# An antibody Fv against a NifU family protein

The starting design is an antibody Fv set against a SUF system NifU family Fe-S cluster assembly protein from the DPANN group, or possibly one domain of it. Every structure and binding outcome here is a computer prediction, not a measurement.

Target sequence: MNIYTEIILDLYKNPKNKGVLENPTHESGRNNPLCGDEIKIQLIIEENKIKDVKFLGQGCAISQASASLLTDKIKNMNVEEVKSLNKENVLDLLHIPISPGRLKCALLSLDTLKEALK

Starting design: VH: QVQLQESGPGLVKPSETLSLTCTVSGGSLFDLFADEGWIRQPPGKGLEWIGSIFFAGHTSYNPSLKSRVTISVDTSKNQFSLKMNSMTAADTAVYYCARVDEIALSYTDVGNFEYSVYWGQGTLVTVSS VL: QSALTQPPSVSGAPGQRVAISCTGSSAFFGDDVYIHWYQQLPRTAPKLLIYGNNKRPSGVPDRFSGSQSGTSASLVITGLQPEDEADYFCQSTGGDGYGYVFGTGTKVTVL

A model of the two together, with the target as the first chain:
């Protein structure tokens, strides 16, 4: 187990940006039936920038760590930069190789974020 | 070597709850890249996934069974369990516990992975009417 | 629930080649979705035979091979032997969001 696996487990226990956002301007929720994950993302967007972000839900360690890392990354980014984020950008945040059975868990946060920005 | 063994009653009355336990030896339930689960097989028929449990107790269930299934883990005993409520004759089957170890080998090629599946020997559960 | 369909049975003489198809909706065969195959001898638990469409676990003879194209996967047994008489199941992890899905199963008979 490398140091990034330990970081993922720590983010599972002590997530960043987990909570409720009062008066969000944008929000969305999605499920991953394969691993039973459920994630909701709430955003405050002002002047075309992500001013605040929170996520809620439950899921496996990879999905929760991915949500923590992604929500932390997008703070103060322009909306267009956030819309351009892709699979590789999100998987790079995890710093571990991802197998097929974990891929949907890892990407649930990105899919939810993209939906919230529509 | 990872080994799994089911234990529990072989006979359940209609409308009652099935309770099975799987004991894992030669491996830890505390593994980010493993999942454990239950699969059943009615006599002479195919395999049906019931549900899985992941590290830290996160669960996923077959939607057709989800309303009456609970899978849990006891890490102190290295065991995981199945409860299935409201049993009927249609639930008569061999019940298998299983563990999947899925190890990614590449940061860029998701298709580059190793995969191991360990099965218990199975236990026949008959629902008498 | 959507199914992965296999022929109910196939047969061959010792030394022959048999093939087992596994077909279903495109969701079971999408990008980064992989087919696994299991062998189940009578009155025993299934055993992993092929994973990731075409990879053999340690200890599985090279006369077993798998492939996937389009919305179909295939398990091929060459040099058929009497001990290959068993049930064979395909399985996908990617289905239409319904978790793990097993194929309908194929009985291989050695004549």
């Amino acid at each position: 187990m490398n140091i990034y696996t330990e970081i993922i487990l720590d983010l599972y226990k002590n997530p960043k940006n987990k909570g409720v956002l009062e008066n969000p301007t944008h929000e969305s929720g999605r499920n991953n039936p394969l691993c039973g994950d459920e994630i909701k993302i709430q955003l405050i967007i002002e002047e075309n920038k992500i001013k605040d972000v929170k996520f809620l839900g439950q899921g496996c360690a990879i999905s929760q760590a991915s949500a923590s890392l992604l929500t932390d990354k997008i703070k103060n980014m322009n909306v267009e930069e956030v819309k351009s984020l892709n699979k590789e950008n999100v998987l790079d945040l995890l710093h571990i190789p991802i197998s097929p059975g974990r891929l949907k868990c890892a990407l649930l946060s990105l899919d939810t974020l993209k939906e919230a920005l529509k | 070597q990872v080994q799994l063994q089911e234990s529990g009653p072989g006979l359940v009355k209609p409308s009652e709850t099935l309770s099975l336990t799987c004991t894992v030896s030669g491996g830890s339930l505390f593994d980010l890249f493993a999942d454990e689960g239950w699969i059943r097989q009615p006599p002479g028929k195919g395999l049906e996934w019931i549900g899985s449990i992941f590290f830290a107790g996160h669960t996923s269930y077959n939607p057709s069974l989800k309303s009456r299934v609970t899978i849990s883990v006891d890490t102190s005993k290295n065991q995981f369990s199945l409860k299935m409520n409201s049993m009927t004759a249609a639930d008569t089957a061999v019940y298998y516990c299983a563990r999947v170890d899925e190890i990614a080998l590449s940061y860029t090629d998701v298709g580059n992975f190793e995969y191991s599946v360990y099965w218990g020997q199975g236990t026949l559960v008959t629902v008498s009417s | 629930q959507s199914a992965l369909t296999q022929p109910p049975s196939v047969s061959g003489a010792p030394g022959q080649r048999v093939a087992i198809s596994c077909t279903g909706s495109s969701a079971f065969f999408g990008d980064d979705v992989y087919i696994h195959w299991y062998q189940q001898l009578p009155r025993t638990a299934p055993k992993l035979l092929i994973y990731g469409n075409n990879k053999r676990p340690s200890g599985v003879p090279d006369r077993f091979s798998g492939s996937q194209s389009g919305t179909s996967a295939s398990l091929v047994i060459t040099g058929l032997q009497p001990e290959d008489e068993a049930d064979y199941f395909c399985q996908s992890t990617g289905g239409d969001g319904y978790g793990y899905v097993f194929g309908t199963g194929t009985k291989v008979t050695v004549l």

Residues are numbered sequentially along each chain, not by an antibody scheme. Heavy-chain CDR-H3 lies along the target's stretch from Ile96 to Leu103. CDR-H2 covers the target's Leu34, Cys35, Asp37, Gly59 and Cys60, and reaches its helical residues Leu9 and Tyr12. Light-chain Asp32 forms a salt bridge with target Lys87.

Each candidate is built on, and compared with, the best design so far, called the reference.

## The CDR3 loops and target residues 96 to 103

Swap heavy-chain alanine 104 to threonine and the first candidate ends up a weaker predicted binder. Ala104 packs against target Pro97, Ile98 and Ser99, whereas threonine keeps only Pro97. Its branched side chain probably cannot sit as close as a methyl group. Elsewhere, heavy-chain His58 trades its hydrogen bond to target Asp37 for one to the Gly59 backbone.

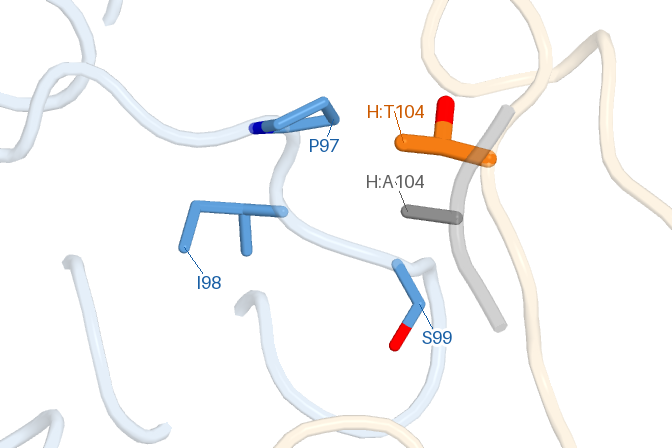
Heavy-chain alanine 104 to threonine beside target Pro97, Ile98 and Ser99, with the old side chain gray, the new one orange and the target blue. Dashes in these pictures mark polar contacts in a single prediction; some don't hold up in repeat predictions, and the text doesn't count them.

Predicted binding with light-chain threonine 93 to isoleucine holds about level. Threonine grazes target Leu34 and isoleucine grazes Gly101, so in this pose there seems little to gain or lose. The starting design remains the reference.

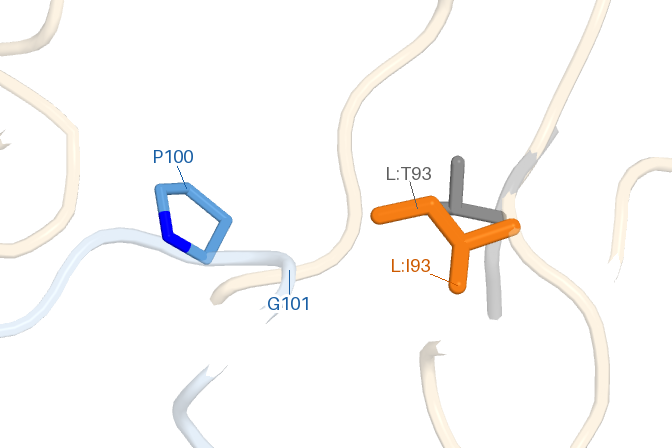
Light-chain threonine 93 to isoleucine, with target Pro100 and Gly101.

The next candidate combines heavy-chain threonine 59 to alanine, alanine 104 to valine and serine 106 to asparagine, which together hurt predicted binding. Positions 59 and 106 give up faint contacts, and Val104 misses target Ile98. Heavy-chain Tyr107 and Val110 also lose target Ile96 and Leu103, respectively. No single change can be blamed, though a branched residue at 104 again accompanies poorer packing.

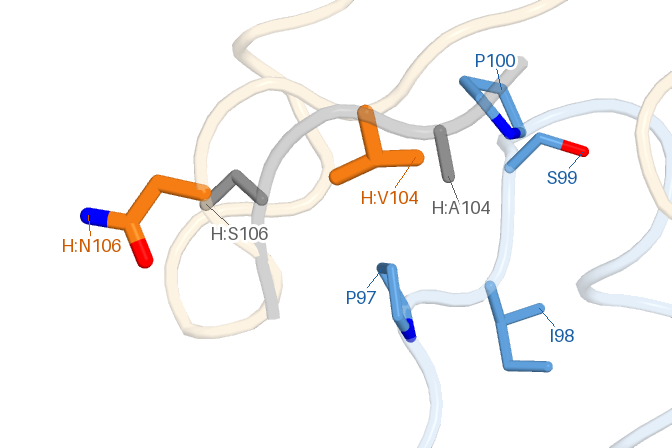
Heavy-chain alanine 104 to valine and serine 106 to asparagine, with target Pro97 to Pro100.

## CDR-H2 and CDR-H3, around target Cys35 and Pro97

Changing heavy-chain histidine 58 to lysine, serine 60 to valine and valine 110 to tryptophan likely makes a looser binder than the reference. Lys58 loses histidine's hydrogen bond to target Asp37 and its packing on Gly59 and Cys60. Val60 has no hydroxyl to bond with the target's Leu34 backbone. Trp110 leaves target Pro100 and reaches Lys87 and Leu91, while light-chain Asp32 loses its salt bridge to Lys87. Any of these losses could contribute.

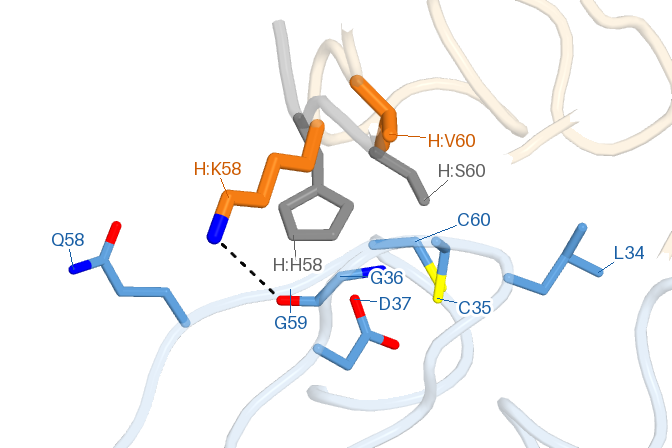
Heavy-chain histidine 58 to lysine and serine 60 to valine, with target Leu34 to Asp37 and Gln58 to Cys60.

Swap heavy-chain serine 106 to leucine and the model gives a weaker binder. Serine only brushes target Pro97 and Ile98, and leucine only Pro97. The extra hydrophobic bulk finds no new packing, but the contacts do not really explain the decline.

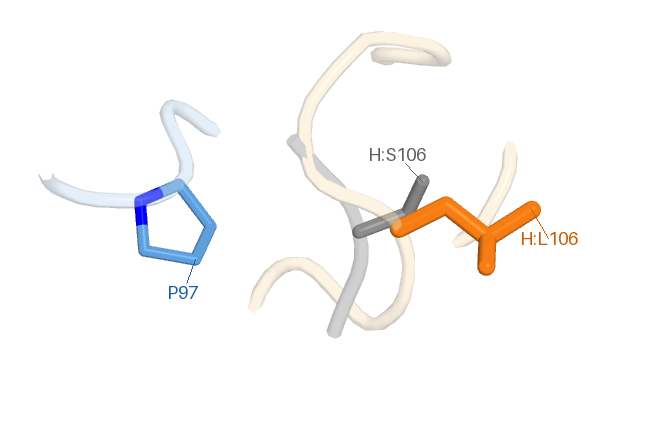
Heavy-chain serine 106 to leucine, next to target Pro97.

Predicted binding with heavy-chain serine 60 to asparagine improves, and this candidate becomes the reference. Serine hydrogen-bonds to the target's Leu34 backbone and packs on Cys35. Asparagine keeps both, adding a backbone hydrogen bond at Pro33 and packing on Gly36. A short amide plausibly suits a loop with exposed backbone polar groups. Heavy-chain His58 loses its bond to target Asp37, so that bond appears dispensable.

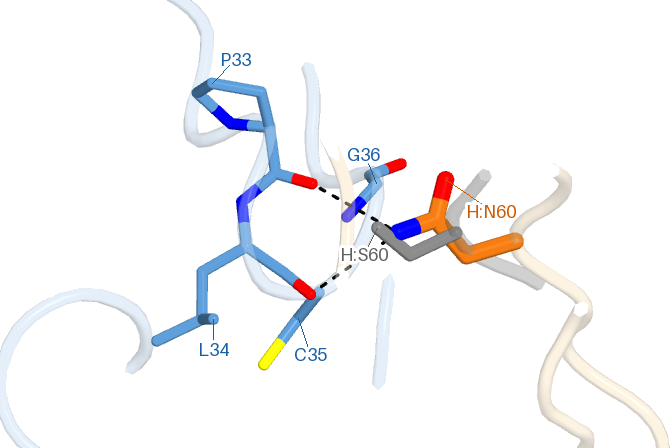
Heavy-chain serine 60 to asparagine, with target Pro33, Leu34, Cys35 and Gly36.

## The heavy-chain loops and the surroundings of target Arg102

Next comes heavy-chain alanine 34 to serine, which helps predicted binding and is carried forward. Both residues make only glancing contact with target Arg102, but heavy-chain Phe54 now packs against that arginine. The benefit may be indirect, with serine settling the neighboring loops so that the aromatic ring can meet the arginine side chain.

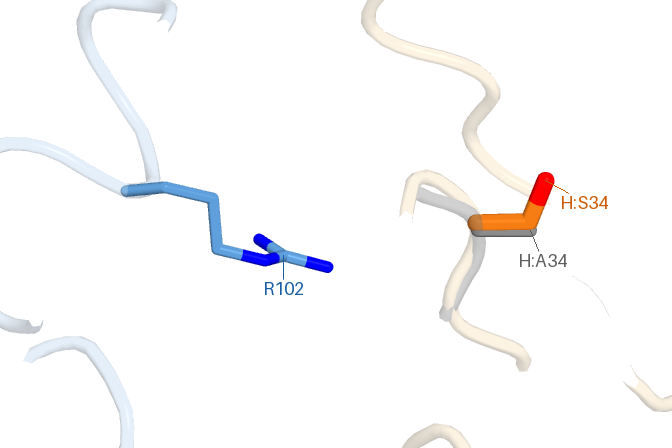
Heavy-chain alanine 34 to serine, near target Arg102.

Heavy-chain aspartate 109 to tyrosine likely makes the binder much looser than the reference. Neither residue keeps steady contact with the target, although light-chain Tyr98 loses its packing on target Pro33. That hardly accounts for so large a drop. Aspartate may help shape CDR-H3.

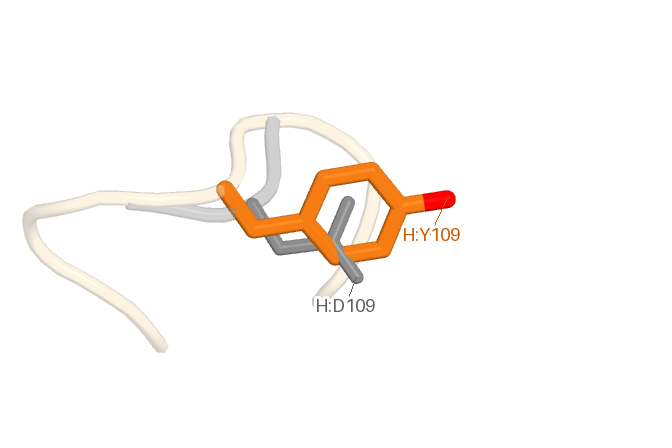
Heavy-chain aspartate 109 to tyrosine, with no target residue close enough to be drawn.

Swap in heavy-chain phenylalanine 55 to tyrosine, heavy-chain tyrosine 107 to leucine and light-chain tyrosine 100 to arginine, and the result is a stronger predicted binder. All three pass into the new reference. Tyr55 keeps target Leu9 and adds Tyr12, while Leu107 covers target Ile96 and Pro97 as tyrosine did. Light-chain Arg100, replacing a residue with no steady contact, sits near the like charge of target Arg102, normally a cost.

Elsewhere, light-chain Thr93 now packs on target Pro100, and the backbone of light-chain Gly95 hydrogen-bonds to target Lys104. A better-seated CDR-L3 may contribute, but the credit cannot be divided among the changes.

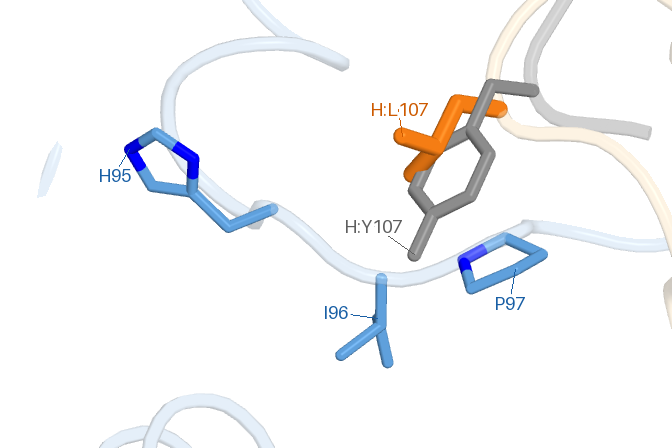
Heavy-chain tyrosine 107 to leucine, with target His95, Ile96 and Pro97.

Predicted binding with heavy-chain serine 34 to aspartate, phenylalanine 54 to lysine and tyrosine 55 to tryptophan worsens sharply. Asp34 gains a backbone hydrogen bond to target Arg102, and Trp55 retains target Leu9 and Tyr12. Lys54, however, loses target Cys35 and presses a positive charge against Arg102. Heavy-chain Leu32 also leaves target Leu9 and Ile62, and heavy-chain Asn60 loses its bond to Pro33. Repulsion at 54 is a plausible cause, though it is not tested alone.

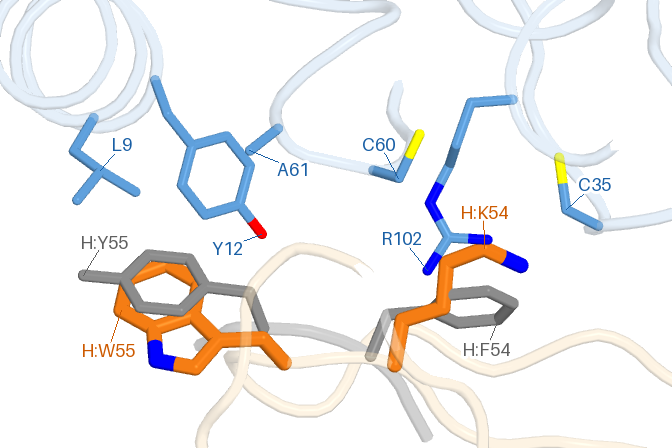
Heavy-chain tyrosine 55 to tryptophan and phenylalanine 54 to lysine, with target Leu9, Tyr12, Cys35, Cys60, Ala61 and Arg102.

## CDR-L3 and its heavy-chain neighbors

Another candidate joins heavy-chain asparagine 60 to glutamine, heavy-chain serine 106 to proline and light-chain glycine 97 to alanine, which hurt predicted binding badly. Gln60, one methylene longer, bonds to target Asp37 instead of the Pro33 and Leu34 backbone. Pro106 loses serine's faint contacts, and heavy-chain Leu107 comes off target Ile96 and Pro97, perhaps because proline constrains the loop. Light-chain Ala97, like glycine, only skims the target. Their separate effects are unknown.

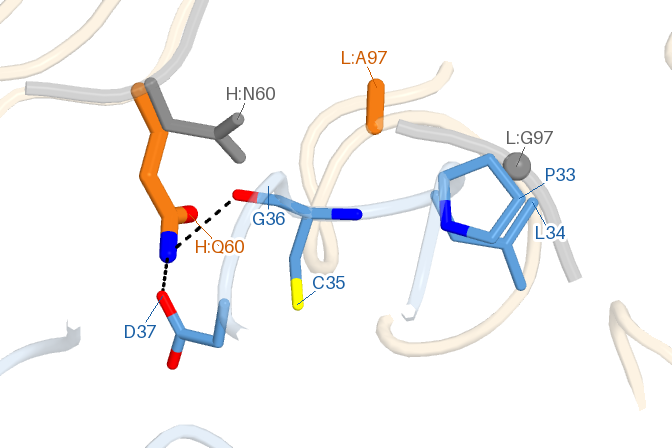
Heavy-chain asparagine 60 to glutamine and light-chain glycine 97 to alanine, with target Pro33 to Asp37.

Light-chain threonine 93 to isoleucine, tried on the current reference, likely makes a far looser binder. Thr93 now packs on target Pro100, whereas isoleucine makes no steady contact, and the bond from light-chain Gly95 to target Lys104 disappears. The same change was neutral earlier, which suggests that this position matters once CDR-L3 engages these residues.

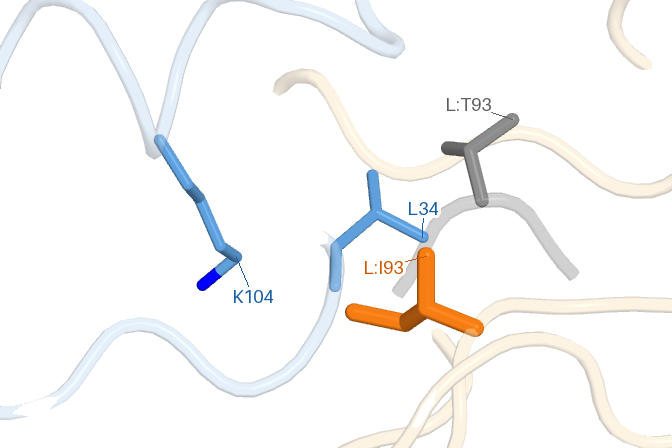
Light-chain threonine 93 to isoleucine, with the old binder laid onto the new pose and target Leu34 and Lys104 drawn.

Swap heavy-chain serine 106 to leucine in this background and the predicted binder ends up much weaker. As before, a light touch on target Pro97 and Ile98 shrinks to Pro97 alone. This time heavy-chain Leu32 also loses target Leu9, and light-chain Thr93 and Gly95 lose target Pro100 and Lys104. These distant losses suggest that the change disturbs how the whole Fv sits.

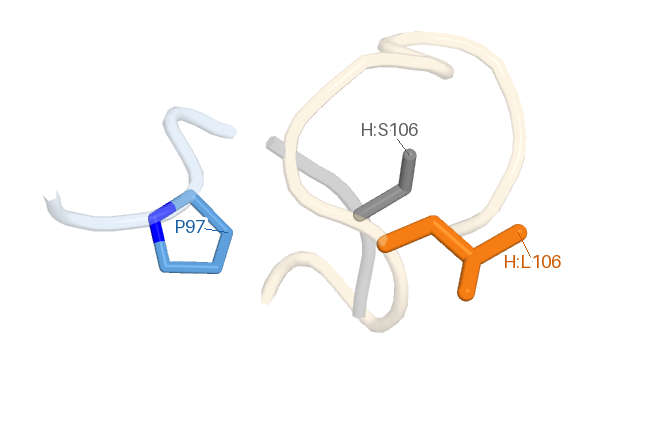
Heavy-chain serine 106 to leucine, beside target Pro97.

Predicted binding with light-chain glycine 95 to arginine falls steeply. Glycine's backbone hydrogen bond to target Lys104 gives way to a marginal contact. Light-chain Thr93 and Tyr98 lose target Pro100 and Pro33, and heavy-chain His58 loses a bond to the target's Cys35 backbone. A bulky cation is probably ill-suited beside a lysine, and the loop may need glycine's flexibility.

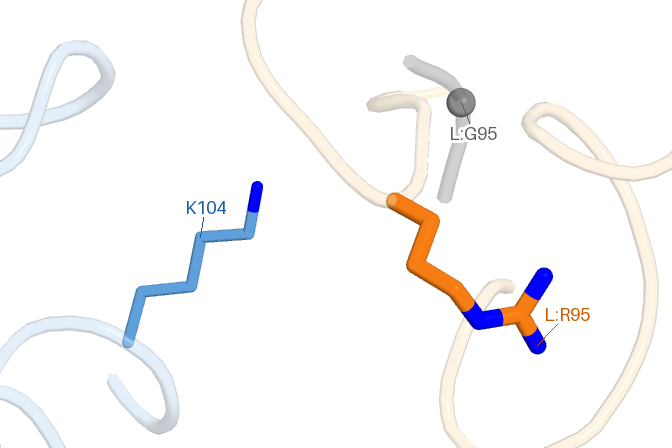
Light-chain glycine 95 to arginine, with the old binder laid onto the new pose and target Lys104 drawn.

## The whole interface

The best design is the ninth candidate, which has a confidently modelled interface and is predicted to bind far better than the start. It carries heavy-chain Ser34, Tyr55, Asn60 and Leu107, and light-chain Arg100.

Final design: VH: QVQLQESGPGLVKPSETLSLTCTVSGGSLFDLFSDEGWIRQPPGKGLEWIGSIFYAGHTNYNPSLKSRVTISVDTSKNQFSLKMNSMTAADTAVYYCARVDEIALSLTDVGNFEYSVYWGQGTLVTVSS VL: QSALTQPPSVSGAPGQRVAISCTGSSAFFGDDVYIHWYQQLPRTAPKLLIYGNNKRPSGVPDRFSGSQSGTSASLVITGLQPEDEADYFCQSTGGDGYGRVFGTGTKVTVL

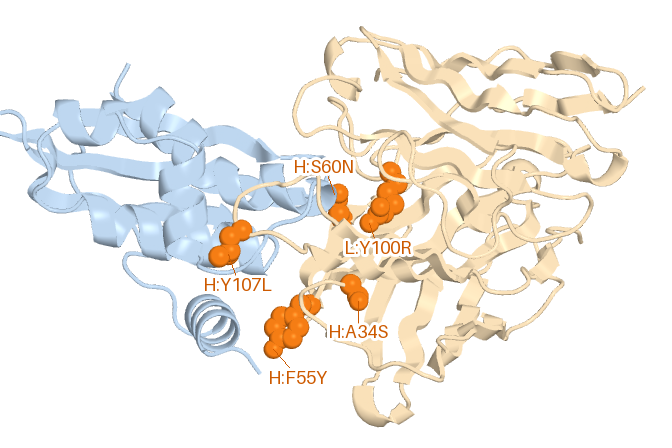
The final complex, with the target pale blue, the binder pale orange and side chains that differ from the start as orange spheres.

Along the target's Ile96 to Leu103 stretch, the predictions favor close, mostly nonpolar packing from heavy-chain Ala104, Leu107, Val110 and Phe113, with Glu102 supplying hydrogen bonds. At the target's Cys35 loop, they favor asparagine at heavy-chain 60 to reach the backbone, with His58 alongside. Aromatic rings at heavy-chain 54 and 55 cover target Arg102 and the Leu9 and Tyr12 patch, respectively, with serine preferred to alanine at nearby position 34. Heavy-chain Asp35 and light-chain Asp32 pair with target Arg102 and Lys87, while light-chain Thr93 and Gly95 hold CDR-L3 against Pro100 and Lys104.

The predictions disfavor branching at heavy-chain 104, larger residues at 106, tyrosine at 109 and, once CDR-L3 is seated, isoleucine at light-chain 93. They also argue against positive charge at light-chain 95 and, less certainly, at heavy-chain 54, although light-chain Arg100 is tolerated near target Arg102.